Tuning a Minibinder Against Dihydrofolate Reductase

The target is dihydrofolate reductase from Eubacteriales, an enzyme that reduces dihydrofolate to tetrahydrofolate. The site is a surface of loops and strands that offers both aromatic side chains and polar groups.

Target sequence: MNAIVACDSTWGIGYCGQLQKPISADLKRFKELTLGKVIIYGRLTMSTHPGEKPLPGRHNIVLTSDPDFYVEGAIVAHSVAEVLQYVKELKRKENLTDDDFFVTGGSSVYGQFLEYTNRIYVTQHFQNYPSDCDFPNLDSNPNFKLSSVGEWQEEEGSYFRYLTYERKTIA

The binder is a 65-residue minibinder that meets this site with two helices.

Starting sequence: MSKKLKKLEEEFKKVYQEFVKVHKKAKEAKKRGDRKKYEEYLEEKEELFKELEKIVKEIIKEQKK

Structure prediction before any mutation:
């Protein structure tokens, strides 16, 4: 499966329980990559969505340890094993492949699914601010390689670029 | 890619490697409670960040040619 993450210059994804504010270009890219496909995320990430609801136009899988949690418009899973079971079912029912699944956060969910993730779409913001939540540093991970480096771009005084990391294949 | 853009990207990579190194040193100093070294590394990190910002601005300008 894939992951999508927006981070600062040092893999920071959040500070003091707040997620970084997305830019419009990043939201458009997220939509283009995920529309008609499957997104997997925790409850904190859902709280950043419009109306704190599952996103329309995608299959939503919400991972939570709370056995009483319910939300209309999403599959609720309570473990990694349950998520992987739903992934298997959606692949068969919707004729999907591993490339149609996207982990979208937060920090704990990224960590739990990293071993199942083969491609990571990174928006690297040129920012230097305190962070207490990180994405695992892929530049120091021997299982991943940087496969694409986009050009630096600017939106409203903010600089960013798109990176793609891919899991190294075993020959 | 132009020769100037290649040189700018190489300069970015060099300064960025130092920035990441100083970031790691700052985290280590904070973890061990060394406030003086932590603050010194934060100042060094900020100087390197300003240098990176200048390089990124030059890269963007060159990309538009």
């Amino acid at each position: 499966m894939n992951a999508i993450v927006a981070c600062d210059s040092t893999w920071g994804i959040g500070y003091c329980g707040q997620l970084q504010k997305p830019i419009s270009a990043d939201l458009k890219r997220f939509k283009e990559l995920t529309l008609g496909k499957v997104i997997i995320y925790g409850r904190l990430t859902m709280s950043t969505h419009p109306g704190e609801k599952p996103l329309p136009g995608r299959h939503n899988i919400v991972l939570t340890s709370d056995p009483d949690f319910y939300v209309e418009g999403a599959i609720v899973a309570h473990s990694v094993a349950e998520v992987l079971q739903y992934v298997k079912e959606l692949k068969r029912k919707e004729n999907l492949t591993d490339d149609d699944f996207f982990v979208t956060g937060g920090s704990s969910v990224y960590g739990q699914f990293l071993e199942y993730t083969n491609r990571i779409y990174v928006t690297q913001h040129f920012q230097n601010y305190p962070s207490d939540c990180d994405f695992p540093n892929l530049d120091s991970n021997p299982n991943f390689k940087l496969s694409s480096v986009g050009e630096w771009q600017e939106e409203e005084g903010s600089y960013f670029r798109y990176l793609t990391y891919e899991r190294k294949t075993i020959a | 890619m132009s020769k100037k853009l290649k040189k700018l990207e190489e300069e970015f990579k060099k300064v960025y490697q130092e920035f990441v190194k100083v970031h790691k040193k700052a985290k280590e100093a904070k973890k061990r409670g060394d406030r003086k070294k932590y603050e010194e590394y934060l100042e060094e990190k900020e100087e390197l960040f300003k240098e990176l910002e200048k390089i990124v601005k030059e890269i963007i300008k060159e990309q538009k040619k």

All structures here are predicted, and each reported effect comes from a computed assessment of the interface, not from a measurement. Every round changes the parent, meaning the best design so far, and is judged against it.

Round 1 changes glutamate 46 to aspartate in the binder's second helix, where the glutamate only grazes the target's Asn128. Statement: this change would impair recognition of the target. True?

Result: Not true; predicted recognition stays about steady, and the parent is kept. Asp46 forms a hydrogen bond to Asn128, so an added hydrogen bond need not mean a better design.

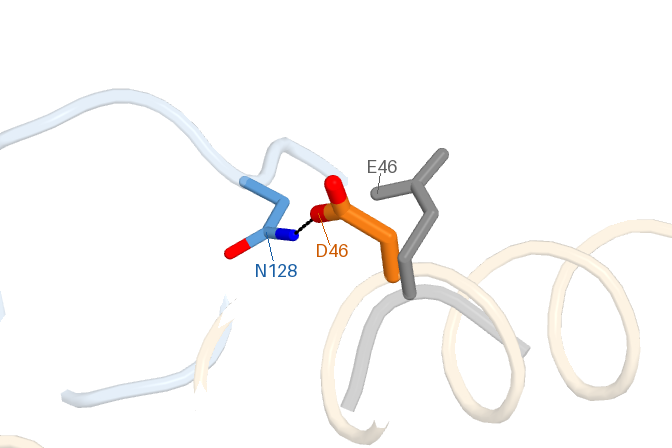
Glutamate 46 to aspartate beside the target's Asn128, with the old side chain in gray, the new one in orange and the target in blue. The close-ups each come from a single predicted structure, whose polar contacts are dashed; the text counts only contacts that most of the models share.

Round 2 changes lysine 45 to asparagine and glutamine 63 to methionine, both in the second helix. Lys45 hydrogen bonds to the target's Asn128, while Gln63 rests against the target's Glu151 and bonds to the backbone of its Trp152. Does this pair leave affinity intact?

Result: No, predicted affinity drops sharply. The variant cannot be placed reliably on the target. Losing polar anchors at both ends of the helix's contact face may be the cause, but neither change can be blamed individually.

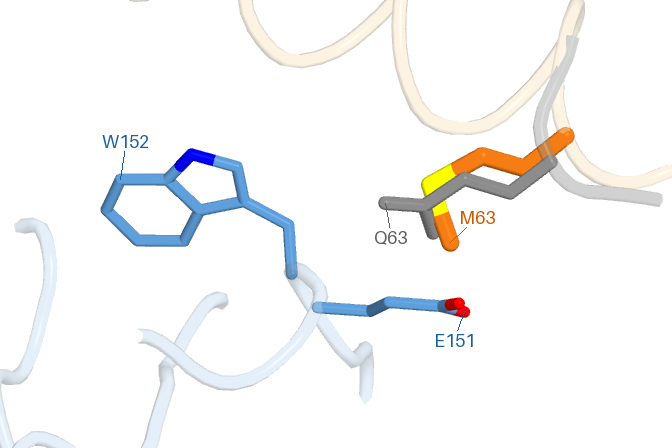
Glutamine 63 to methionine, with the target's Glu151 and Trp152.

Round 3 changes phenylalanine 19 to valine in the first helix, where the ring lies against the target's Ser9, Thr10 and Asn128. Does this make the design a weaker binder?

Result: Yes, it is predicted to be weaker. Val19 only brushes Thr10, although the binder's Tyr16 now leans on the target's Ser9. Valine is probably too short to reach these loops as a ring does.

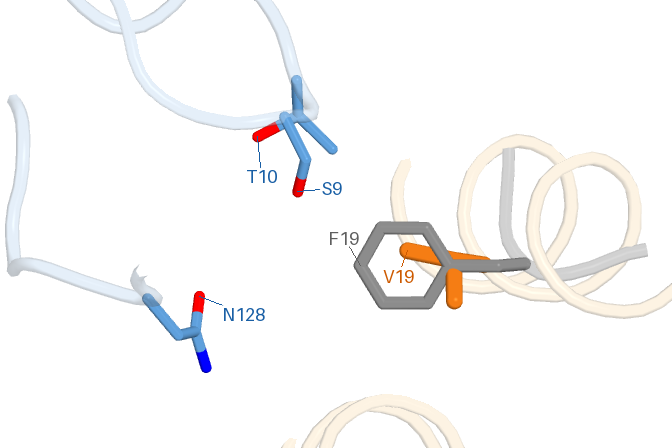
Phenylalanine 19 to valine, with the target's Ser9, Thr10 and Asn128.

Round 4 changes lysine 45 to leucine and isoleucine 60 to threonine in the second helix. Lys45 bonds to the target's Asn128, and Ile60 sits against the target's Trp152 and Tyr159. Would ordering this variant give me a better binder than I have now?

Result: No, a far worse one is predicted, with no dependable bound arrangement. Leucine's side chain cannot hydrogen bond, and threonine offers aromatic rings less nonpolar surface, so either could matter. Both large losses so far replace Lys45, which is suggestive but does not isolate it.

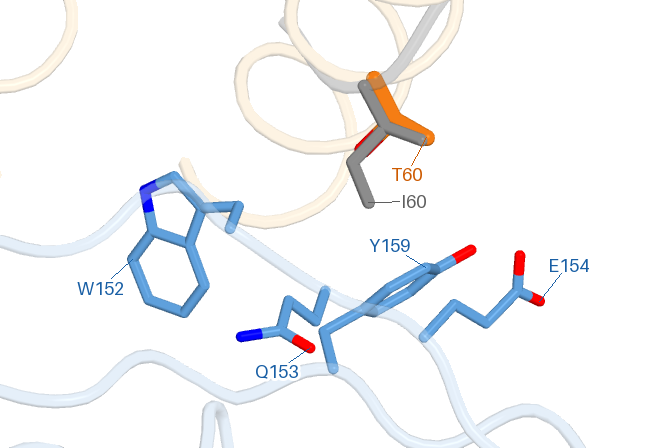
Isoleucine 60 to threonine, laid onto the parent's pose, with the target's Trp152, Gln153, Glu154 and Tyr159.

Round 5 changes valine 56 to isoleucine in the second helix, where the valine nestles among the target's Phe126, Trp152 and Tyr159. Might you tell me whether this makes a weaker binder?

Result: Not weaker; it is predicted to be stronger, in fact, and becomes the parent. Ile56 touches the same three rings, and the binder's Glu53 gains contact with Tyr159. The extra carbon likely fills this aromatic hollow more snugly while keeping valine's branched shape.

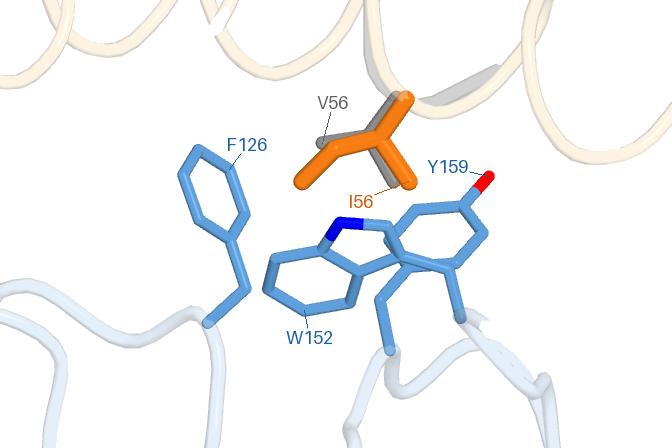
Valine 56 to isoleucine, with the target's Phe126, Trp152 and Tyr159.

Round 6 changes isoleucine 60 to methionine, replacing a side chain that touches the target's Trp152 and Tyr159. Statement: this would impair recognition. True?

Result: Not true; modelled recognition holds roughly steady, and the parent stays. Met60 keeps both contacts and also reaches the target's Gln153 and Glu154. Those polar neighbours probably offer a nonpolar side chain little reward.

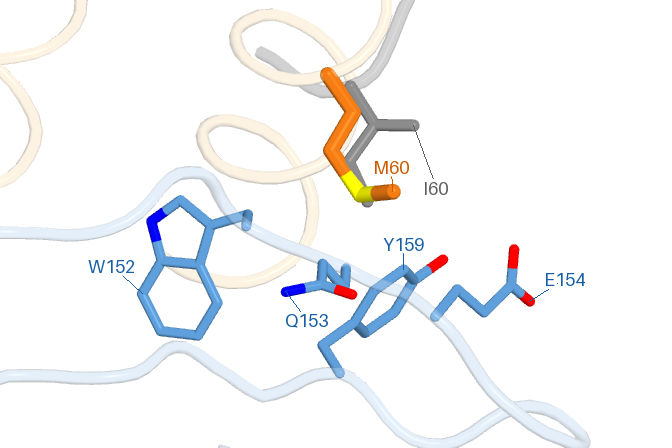
Isoleucine 60 to methionine, with the target's Trp152, Gln153, Glu154 and Tyr159.

Round 7 changes phenylalanine 12 to methionine in the first helix, where the ring meets the target's Trp152. Does this leave affinity intact?

Result: No, computed affinity drops. Met12 still touches Trp152, but the binder's Glu53 loses contact with the target's Tyr159. A flexible chain may match the tryptophan less well than a rigid aromatic ring.

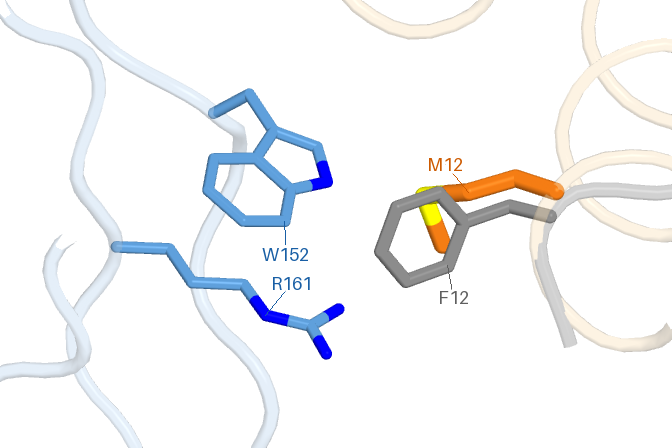
Phenylalanine 12 to methionine, with the target's Trp152 and Arg161.

Round 8 changes tyrosine 16 to leucine in the first helix. The tyrosine hydrogen bonds to the target's Gln124 and Ser9 backbone. Does this make a weaker binder?

Result: No, predicted binding is essentially unchanged, and the parent is kept. Leu16 makes neither bond and only skims Ser9. The binder's Phe19 shifts from the target's Ser9 to its Asn128, which loses its bond to the binder's Lys45. Perhaps these hydrogen bonds are worth little more than bonds to water.

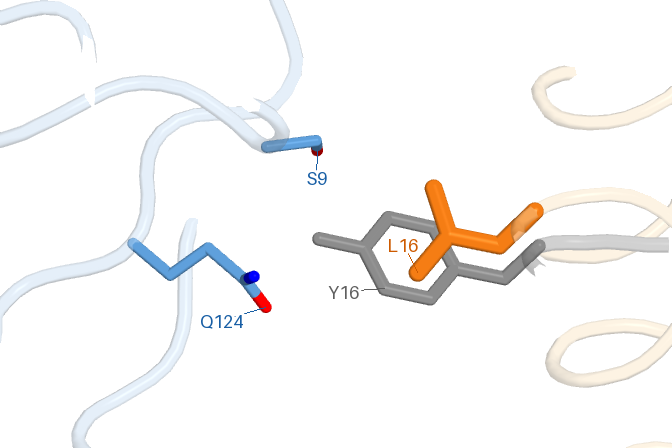
Tyrosine 16 to leucine, with the target's Ser9 and Gln124.

Round 9 changes phenylalanine 12 to leucine, at the binder's first-helix contact with the target's Trp152. Would ordering this give me a better binder?

Result: No, a worse one is expected. Leu12 still meets Trp152 and the binder's Tyr16 settles against the target's Ser9, but the binder's Glu53 again parts from the target's Tyr159. With two nonpolar replacements falling short, position 12 seems to benefit from the ring's size or aromatic character.

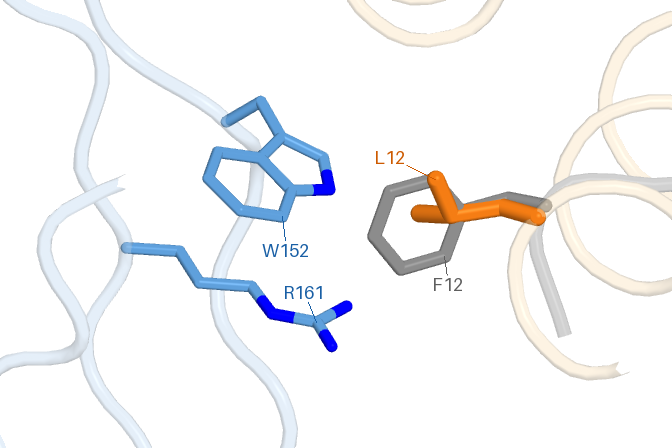
Phenylalanine 12 to leucine, with the target's Trp152 and Arg161.

Round 10 changes phenylalanine 19 to histidine. In the current parent, this phenylalanine lies against the target's Ser9 and Thr10. I was wondering, does the change make a weaker binder?

Result: Not weaker; the prediction is stronger, and this becomes the parent. His19 stays against Thr10 and hydrogen bonds to Ser9. The binder also gains contacts from Phe12 to the target's Phe126 and from Tyr16 to its Ser9, plus a bond from His23 to its Asp134, while the binder's Glu53 leaves Phe126. Histidine plausibly keeps the reach that valine lacks and adds polarity suited to a loop bearing hydroxyl groups.

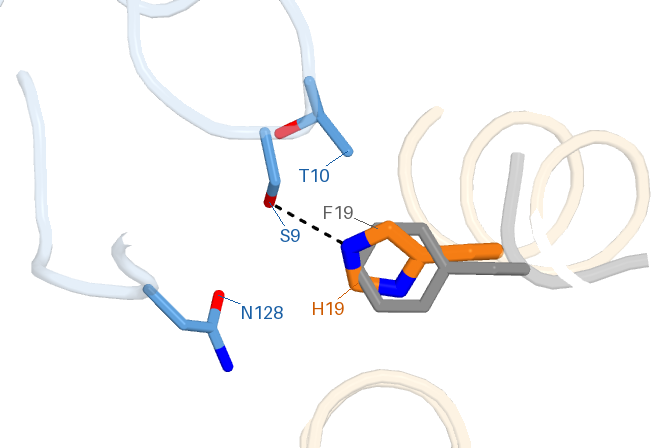
Phenylalanine 19 to histidine, with the target's Ser9, Thr10 and Asn128.

Round 11 changes lysine 24 to phenylalanine in the first helix and phenylalanine 49 to tyrosine in the second. Lys24 has no lasting target contact, whereas Phe49 touches the target's Ser9, Phe126, Gln127 and Asn128. Statement: the pair would impair recognition. True?

Result: True, predicted recognition is impaired. Phe24 merely grazes the target's Thr10, Asp134 and Asn137. Tyr49 bonds to the Phe126 backbone but leaves Ser9. The binder's Glu53 regains Phe126, but its Phe12 loses that contact, and its His23 and Lys45 lose bonds to Asp134 and Thr10, respectively. This round alone cannot divide the blame.

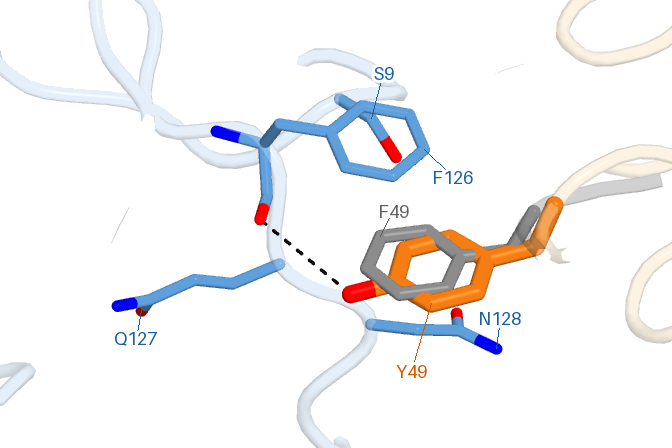
Phenylalanine 49 to tyrosine, with the target's Ser9, Phe126, Gln127 and Asn128.

Round 12 combines phenylalanine 49 to tyrosine with isoleucine 59 to glutamine, both in the second helix. Phe49 has the same four partners, and Ile59 rests on the target's Trp152. Does this leave affinity intact?

Result: No, modelled affinity drops. Gln59 touches and hydrogen bonds to Trp152, and the binder's Glu9 gains a salt bridge to the target's Arg161. However, Tyr49 again leaves the target's Ser9, and the binder's Phe12, His23, Lys45 and Glu53 shift contacts as in round 11. Suspicion falls on the shared tyrosine.

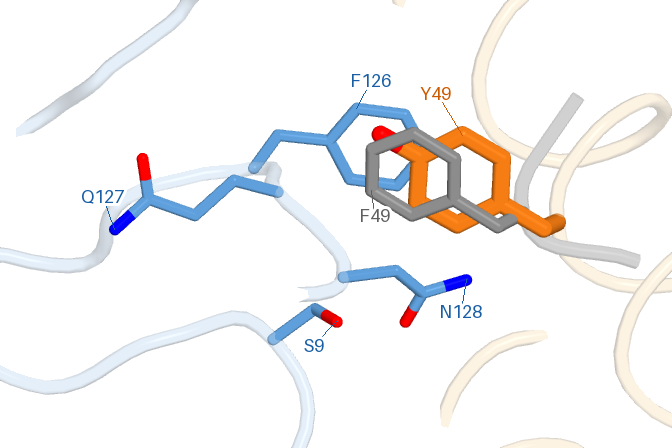
Phenylalanine 49 to tyrosine in this pairing, with the target's Ser9, Phe126, Gln127 and Asn128.

Round 13 changes only phenylalanine 49 to tyrosine, where the ring spans the target's Ser9 and its loop from Phe126 to Asn128. Does this make a weaker binder?

Result: Yes, weaker in the prediction, so this change is enough by itself. Tyr49 bonds to the Phe126 backbone but loses Ser9, and the binder's Phe12 loses Phe126. Accommodating the hydroxyl probably nudges the ring out of a close fit.

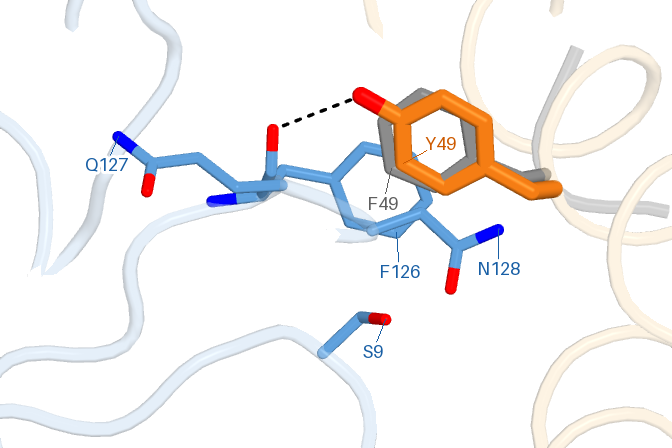
Phenylalanine 49 to tyrosine alone, with the target's Ser9, Phe126, Gln127 and Asn128.

Round 14 changes lysine 27 to arginine and isoleucine 60 to methionine. Lys27, in the first helix, forms a salt bridge with the target's Asp134, and Ile60 touches the target's Trp152 and Tyr159. Would ordering this pair give me a better binder?

Result: No, a worse one is predicted. Arg27 keeps the bridge and also touches the target's Asp132, bonding to its backbone, while Met60 adds the target's Gln153. These contacts do not explain the loss. Met60 is neutral in an earlier parent, which hints at the arginine or the combination.

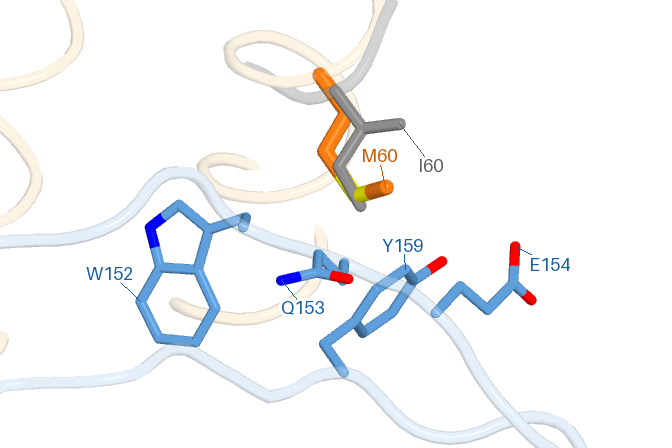
Isoleucine 60 to methionine, with the target's Trp152, Gln153, Glu154 and Tyr159.

Round 15 changes tyrosine 41 to histidine and phenylalanine 49 to tyrosine in the second helix. Tyr41 has no consistent target contact, and Phe49 touches the target's Ser9 and Phe126 through Asn128. Could you tell me whether this makes a weaker binder?

Result: Yes, a weaker binder is expected. His41 also finds no stable partner, and Tyr49 again trades Ser9 for a bond to the Phe126 backbone. Given round 13, Tyr49 could account for the loss.

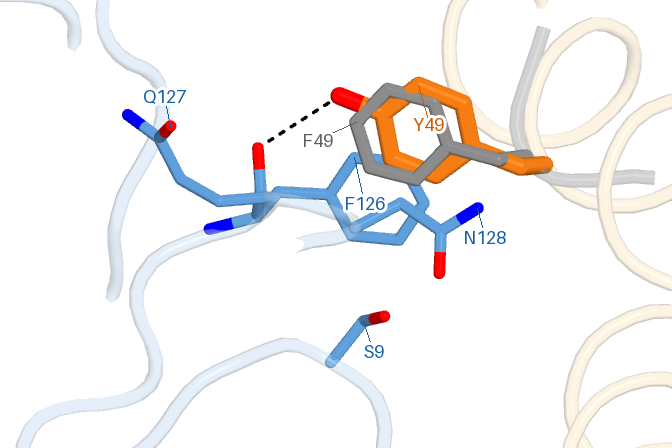
Phenylalanine 49 to tyrosine, beside the target's Ser9, Phe126, Gln127 and Asn128.

Round 16 changes histidine 23 to aspartate in the first helix and glutamate 53 to glutamine in the second. His23 lies against the target's Thr10 and bonds to both it and Asp134, while Glu53 touches the target's Tyr159. Statement: the pair would impair recognition. True?

Result: Not true; predicted recognition improves, and both changes enter the parent. Asp23 touches Thr10 without either hydrogen bond, Gln53 stays on Tyr159, and the binder's Lys57 leaves that ring. The contacts do not account for the gain. Relocating a negative charge may help, but neither change is tested alone.

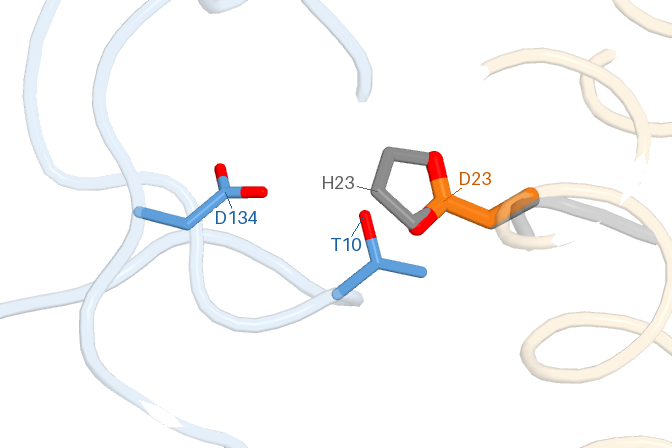
Histidine 23 to aspartate, with the target's Thr10 and Asp134.

Round 17 changes lysine 24 to phenylalanine, at a first-helix position with no lasting target contact. Does this leave affinity intact?

Result: Yes, predicted affinity is about the same, and the parent stays. Phe24 makes no regular contact either, so its nonpolar surface probably has nothing to bury against.

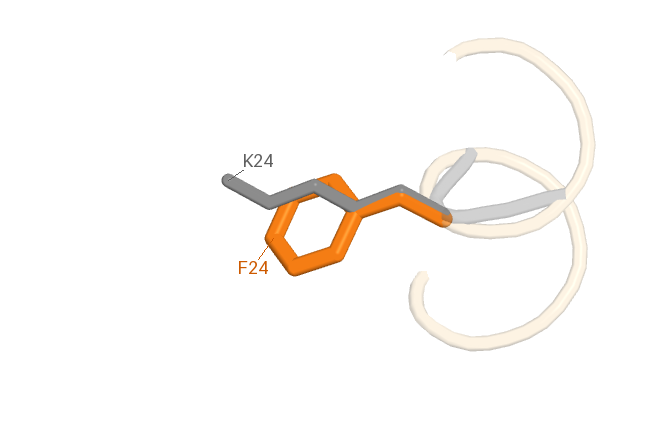
Lysine 24 to phenylalanine, with no target residue near enough to draw.

The best design comes from round 16 and is predicted to bind far better than the start. It carries valine 56 to isoleucine, phenylalanine 19 to histidine, histidine 23 to aspartate and glutamate 53 to glutamine.

Final sequence: MSKKLKKLEEEFKKVYQEHVKVDKKAKEAKKRGDRKKYEEYLEEKEELFKELQKIIKEIIKEQKK

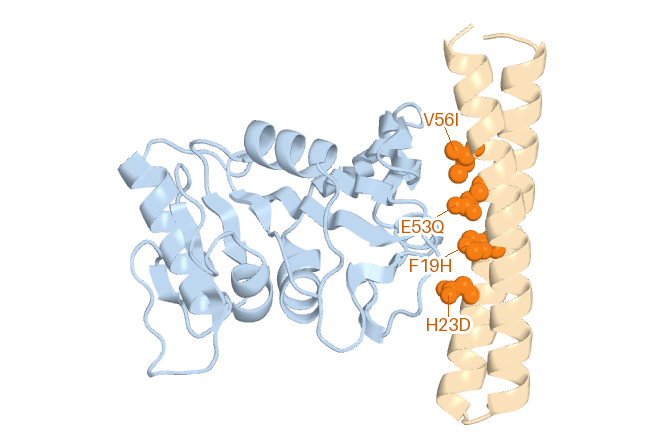
The final complex, with the target in pale blue, the binder in pale orange and side chains that differ from the start as orange spheres.

The predictions favor close nonpolar packing on the target's Phe126, Trp152 and Tyr159. On the binder, that means isoleucine over valine at 56 and an aromatic ring at 12, supported by Leu52, Ile59 and Ile60. Methionine alone is tolerated at 60.

Against the target's polar loops around Ser9, Thr10 and Asn128, they favor a hydrogen bonding ring at binder position 19 and plain phenylalanine at 49. The binder's Asp23 and Gln53 are favored as a pair. Its Lys27, which pairs with the target's Asp134, and its hydrogen bonding Lys45 and Gln63 are prudent to keep, though that evidence comes only from double changes. Binder positions 16, 24 and 46 tolerate the single replacements tried.

The predictions disfavor methionine or leucine at 12, valine at 19 and tyrosine at 49. On this surface, a new hydrogen bond appears to help only when the side chain that makes it also keeps its fit.